Interviewer: The target is a formyl transferase C-terminal domain-containing protein from an Acidimicrobiales bacterium: MCEKGTELLIDCFKLGFGVPKPQIGDAVYAHKIKPEEHQIQWTQSASQIHRVIRLGNAWTLVGGKRVRILEASFDDHADLKAGEIKGVEVGTGKGSINLITVKPEGRNELPAADWINGLRLGAEARLGE

The starting design is a 78-residue minibinder: SHIIREVLLNIYENREKYKNYSVYDMYDLVYSELEKYGKKYGIKEYEYEPYLMVLDDGVTPNNLELFYQVLKQVIDYL

Folding the sequences together gives this model.
């Protein structure tokens, strides 16, 4: 039931099961060893980034703080540079990602549009830093 | 890592002081204390970040008890 990976660990917590000590170590280890499977590289294609997002542990930085991208769509066309964000549209190396649902570190998930409206992003705002 | 464990343990052992904190307040406190003592003892963010990410996975609405269960297990792991 409580298998490896962050999403499975969350499911154990939501169901009220205790988390055995070895599973905590596995979760810590996963975050240390495979950052490229989790931290979004906006210079990749939108389709590849979307695949990383669908794996369920993808995150990016905004002002040095982590936000998980829980749901997104992608498009072949983009007028934005990699990492640039306008509304919920983020430029990539090829195409764009449209953010749908996010989870800021230490907070509940929320619609990406509401998250963006709550941020103070200036002109030329970028994700990934 | 010994410093990381001591910071987390101090917060956990003093949890009655924070009994009225939301789970979000508790996460913020853990983060700020790790940052503070990290700077004091020369511990870089990448050293304590994995533990923060595990604790963040335990941040769920209205469930401070679960957060403390995860915190204790992280301490015991360290």

Where do they meet?

Designer: On binder helix 2, Tyr24, Tyr27 and Asp28 meet the target loop from Glu105 to Asn108. Helix 3 pairs Glu49, Asp56 and Asp57 with target Arg66, Lys103 and Arg68, respectively, while helix 4 rests against target Phe13, Val19 and Ile24. All structures and binding effects here come from computation, not measurement.

Interviewer: What does the binder edit M53Y do?

Designer: It is predicted to bind worse. Met53, on helix 3, lies against target His31. With tyrosine there is no reliably placed complex, so contacts cannot explain the decline.

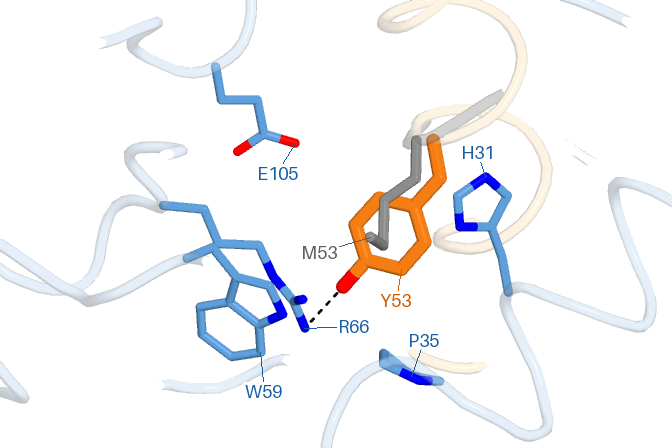
M53Y near target His31, Trp59 and Arg66, with the old side chain gray, the new one orange and target residues blue. The close-ups each come from a single predicted structure, whose polar contacts are dashed; the text counts only contacts that most of the models share.

Interviewer: And P50N?

Designer: That comes out far behind the start in the prediction. Binder Pro50 touches target Lys32, and the asparagine design has no dependable pose. Proline's rigid ring may help shape this part of helix 3.

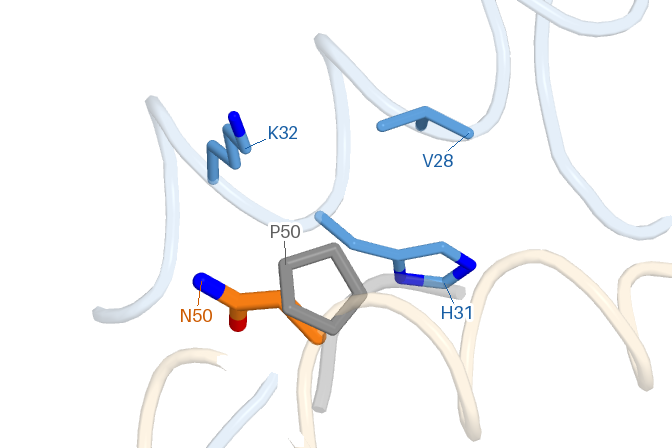
P50N laid onto the earlier pose, near target Val28, His31 and Lys32.

Interviewer: What about Y31K+M53Y?

Designer: It is predicted to bind far better and becomes the best design so far. Binder Tyr31 only grazes target Glu105, whereas the positive Lys31 forms a salt bridge with it. Binder Tyr53 keeps the contact with target His31, adds Arg66 and Arg68, and hydrogen-bonds to Arg68. Since M53Y alone falls behind, lysine makes the difference here, perhaps by steadying a pose that suits the tyrosine.

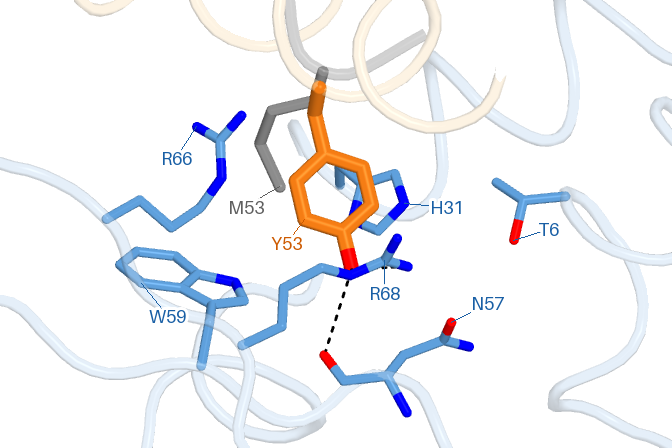
M53Y among target His31, Arg66 and Arg68.

Interviewer: What does T60D do on that background?

Designer: It comes out about level in the prediction and is not kept. The pose shifts, but neither side chain at this binder loop position holds a steady target contact.

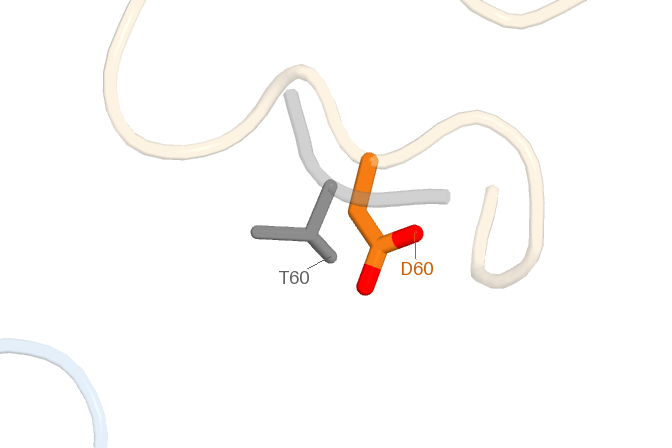
T60D, with no target residue close enough to draw.

Interviewer: How does Y24E+V70F fare?

Designer: This design is predicted to bind worse. Binder Tyr24 lies against target Arg107 and Asn108; glutamate gains a salt bridge to the first but loses the second. On helix 4, phenylalanine meets target Leu15 instead of valine's partner, Phe13. Either edit could be responsible.

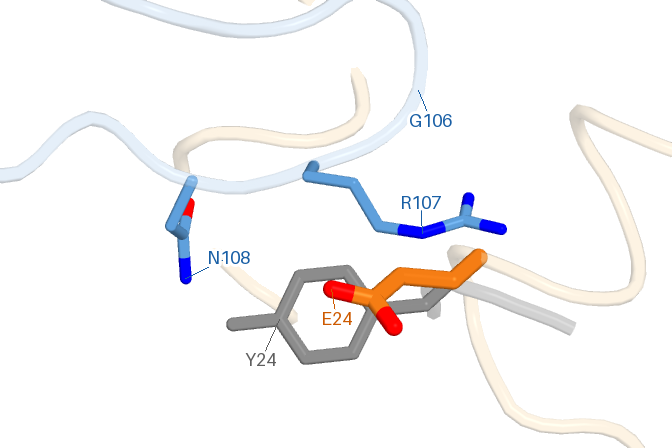
Y24E beside target Gly106, Arg107 and Asn108.

Interviewer: And Y27F+D57T?

Designer: The pair comes out far behind in the prediction, with no trustworthy pose. Phenylalanine lacks the hydroxyl that binder Tyr27 offers target Glu105, and threonine lacks the charge that pairs binder Asp57 with target Arg68. Both losses may matter.

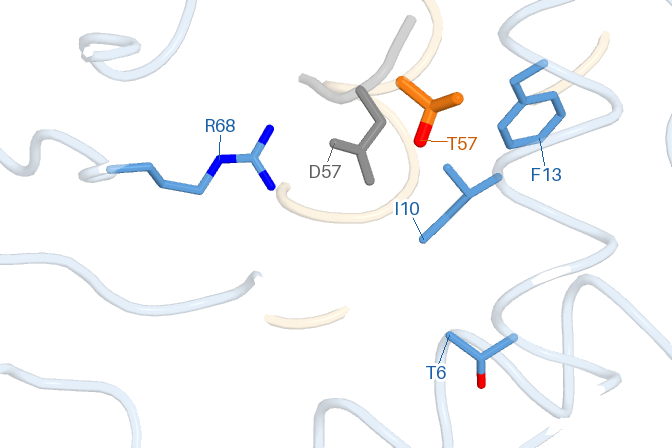
D57T near target Thr6, Ile10 and Arg68.

Interviewer: What happens with E49Y?

Designer: It is predicted to bind better and is carried forward. Binder Glu49 forms a salt bridge with target Arg66; tyrosine instead lies against that arginine, hydrogen-bonds to it and reaches target Pro35. The pose shifts, and binder Glu45 takes over the salt bridge. The ring seems to add packing while the charge pairing survives nearby.

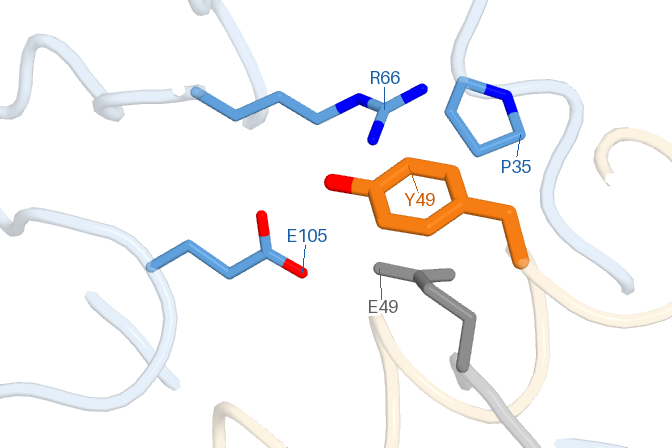
E49Y beside target Pro35, Arg66 and Glu105.

Interviewer: What about Y49I+D57G?

Designer: That is predicted to bind far worse, and its placement is uncertain. It removes both the ring against target Pro35 and the acid facing target Arg68. Glycine may also loosen helix 3, but these effects cannot be separated.

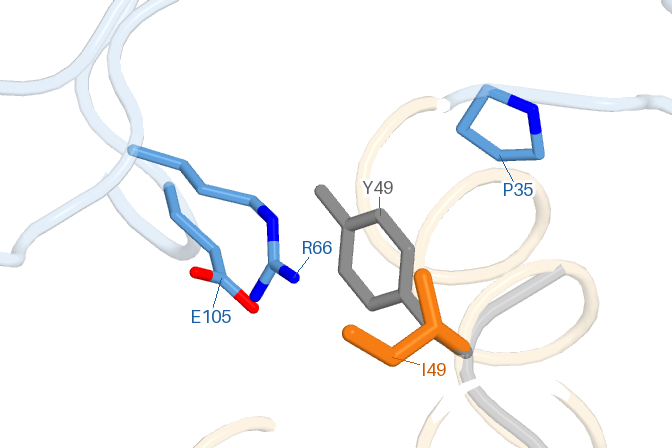
Y49I laid onto the earlier pose, near target Pro35 and Arg66.

Interviewer: And E45D+Q73V?

Designer: Predicted binding is about the same, so neither edit stays. The shorter binder Asp45 loses the salt bridge to target Arg66. Binder Gln73 touches target Ile24 and Gly25, while valine just brushes Tyr29. In the shifted pose, new contacts from binder Tyr53 and Val54 may compensate.

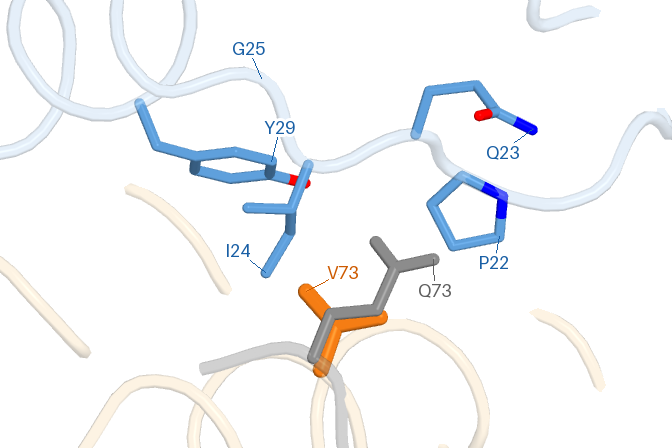
Q73V near target Ile24, Gly25 and Tyr29.

Interviewer: How does Y49E+V70A compare?

Designer: It comes out behind in the prediction. Binder Glu49 regains its salt bridge to target Arg66, but loses Pro35 and sits near the target's similarly charged Glu105. Binder position 70 hardly reaches target Ile24 either way, so the lost ring is a plausible cause, though not an isolated one.

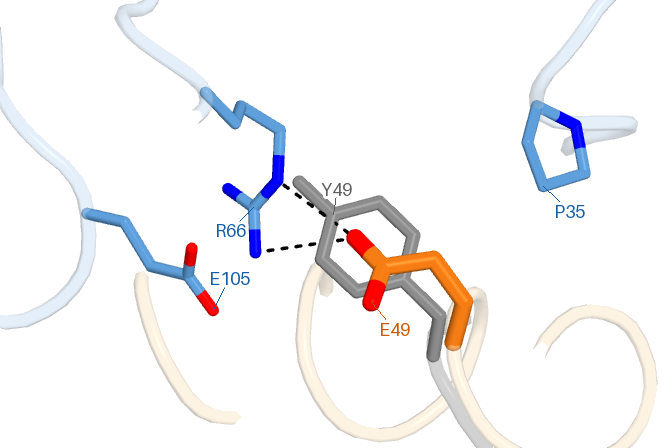
Y49E near target Pro35, Arg66 and Glu105.

Interviewer: What does D28G+V59I do?

Designer: It is predicted to bind far worse. Glycine removes binder Asp28's salt bridge to target Arg107. In the binder loop, Val59 touches target Gly106 and Arg107, but isoleucine keeps only Gly106. Both edits thus let go of the same arginine, which may explain the drop.

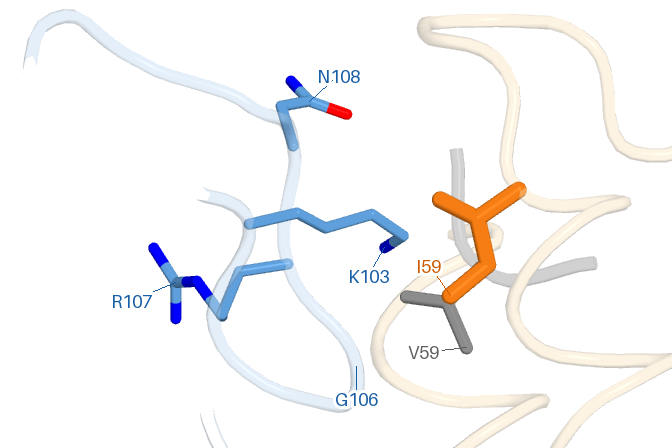
V59I beside target Gly106 and Arg107.

Interviewer: And Y53W+D56S?

Designer: The prediction puts it about level, and it is not adopted. Tryptophan gives up binder Tyr53's hydrogen bonds to target Asn57, but bonds to target His31 and lies against Trp59. Serine loses binder Asp56's salt bridges to target Arg68 and Lys103, while retaining hydrogen bonds to Lys103 and Gly106. Gains and losses may cancel as the pose shifts.

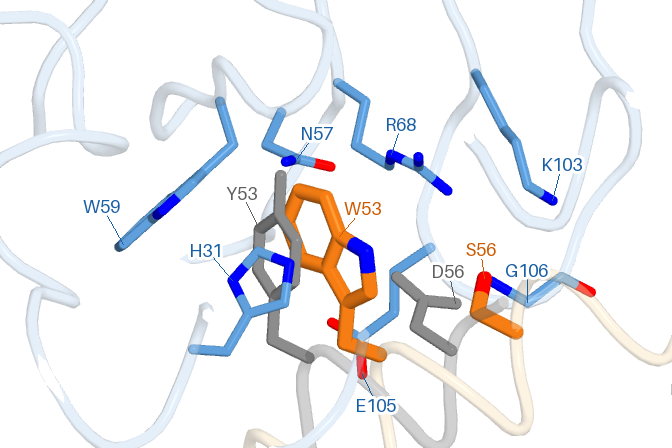
Y53W+D56S among target His31, Asn57, Trp59, Arg68 and Lys103.

Interviewer: What about Y24W+V59A?

Designer: This design comes out far behind in the prediction. Binder Trp24 keeps tyrosine's contacts and adds target Gly106, but the small binder Ala59 no longer reaches the target loop. The pose moves, and binder Tyr53 loses its bond to the backbone of target Asn57. Lost valine packing or tryptophan's bulk could each contribute.

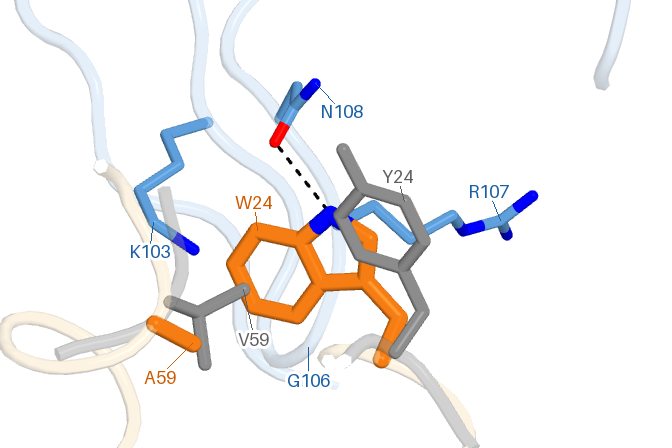
Y24W+V59A near target Gly106, Arg107 and Asn108, with the old binder laid onto the new pose.

Interviewer: How does Y49F+T60D fare?

Designer: It comes out ahead in the prediction and is now the best design so far. Binder Phe49 loses the hydrogen bond to target Arg66, but still lies against it and Pro35, and adds target Trp59. Binder Asp60 has no lasting contact. Since T60D alone changes little on an earlier background, the likelier cause is a more hydrophobic ring suiting this patch.

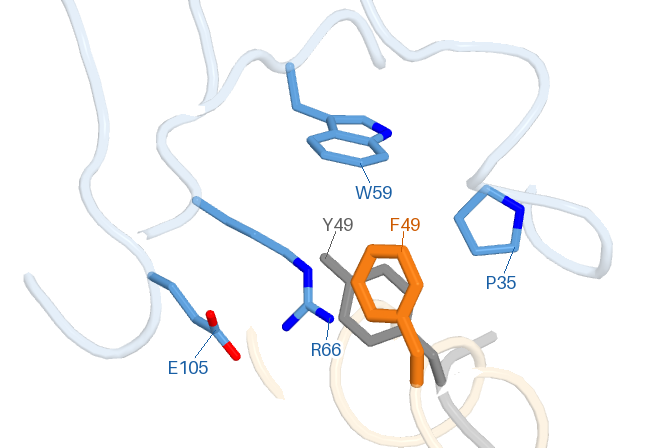
Y49F among target Pro35, Trp59 and Arg66.

Interviewer: And K31L+Y53H?

Designer: The pair is predicted to bind worse. Uncharged leucine loses binder Lys31's salt bridge to target Glu105. The smaller binder His53 keeps only target Pro35, giving up Trp59, Arg68 and the bond to Asn57's backbone. Either loss could account for it.

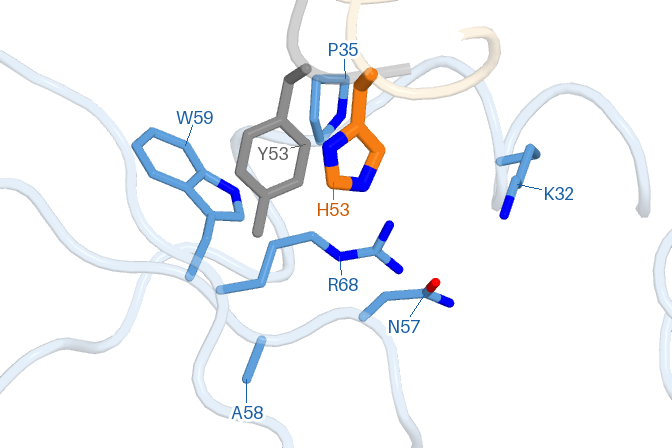
Y53H near target Pro35, Asn57, Trp59 and Arg68.

Interviewer: What does D56S do by itself?

Designer: It comes out far behind in the prediction, without a reliable pose. Binder Asp56 pairs with target Lys103 and hydrogen-bonds to the backbone of Gly106. Its charge appears important here, although serine is tolerated alongside Y53W in an earlier design, so the need probably depends on its neighbours.

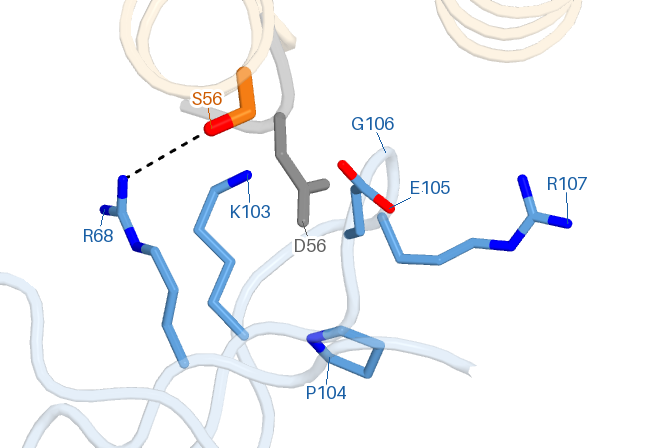
D56S near target Lys103, Glu105 and Gly106.

Interviewer: What about Y24F+Y53P?

Designer: It is predicted to bind far worse, and no clear pose emerges. Binder position 24, beside target Arg107, loses its hydroxyl. Proline removes binder Tyr53's ring from target Pro35, Trp59 and Arg68, and may distort helix 3, though the pairing leaves the cause open.

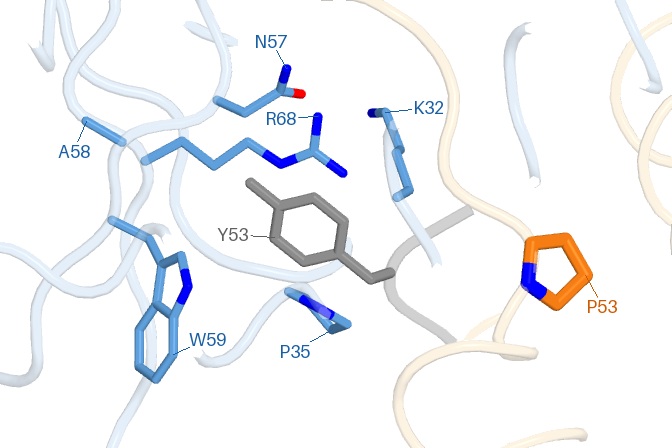
Y53P laid onto the earlier pose, near target Pro35, Trp59 and Arg68.

Interviewer: And P50I+V74I?

Designer: That comes out far behind in the prediction and cannot be placed with confidence. Before the edits, binder Pro50 rests on target Pro35, while binder Val74, on helix 4, has no steady contact. Together with P50N, this suggests the proline matters, without clearing V74I.

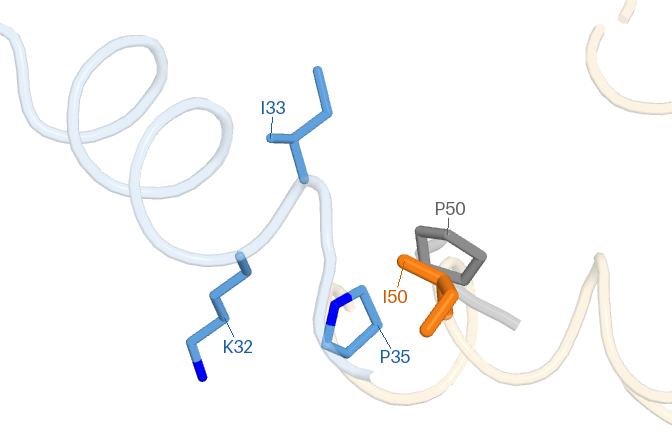
P50I laid onto the earlier pose, near target Lys32, Ile33 and Pro35.

Interviewer: Which design is best overall?

Designer: The one carrying Y31K+E49F+M53Y+T60D, which is predicted to bind far better than the start, with a confidently modelled interface: SHIIREVLLNIYENREKYKNYSVYDMYDLVKSELEKYGKKYGIKEYEYFPYLYVLDDGVDPNNLELFYQVLKQVIDYL

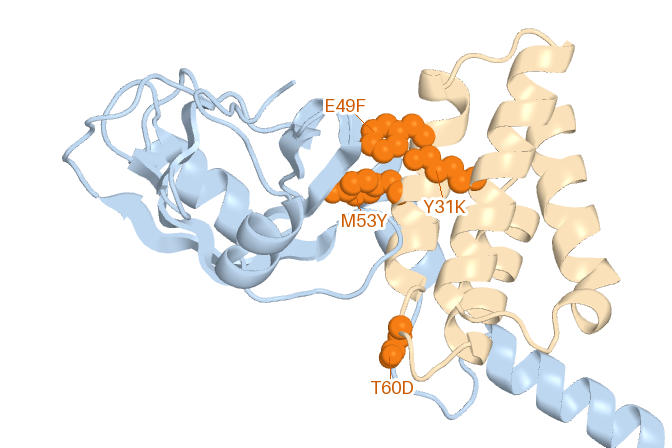
The final complex, with the target pale blue, the binder pale orange and side chains that differ from the start as orange spheres.

Interviewer: So what does this target want from a binder?

Designer: The predictions favor aromatic rings on helix 3 against target Pro35, Trp59, Arg66 and Arg68. That means phenylalanine at binder position 49 and tyrosine at 53, the latter accompanied by Lys31, with Pro50 retained.

Around those rings, they favor complementary charges: binder Lys31 with target Glu105, and binder Asp28, Asp56 and Asp57 with target Arg107, Lys103 and Arg68, respectively. Binder Tyr24, Tyr27 and Val59 cover the target loop, although the evidence for them, and for Asp28 and Asp57, comes from paired edits.

Binder positions 45, 60 and 73 tolerate the substitutions tried. The predictions argue against replacing Pro50, stripping the acids at 28, 56 and 57, giving up the rings at 49 and 53, or introducing glycine or proline into the contact helices.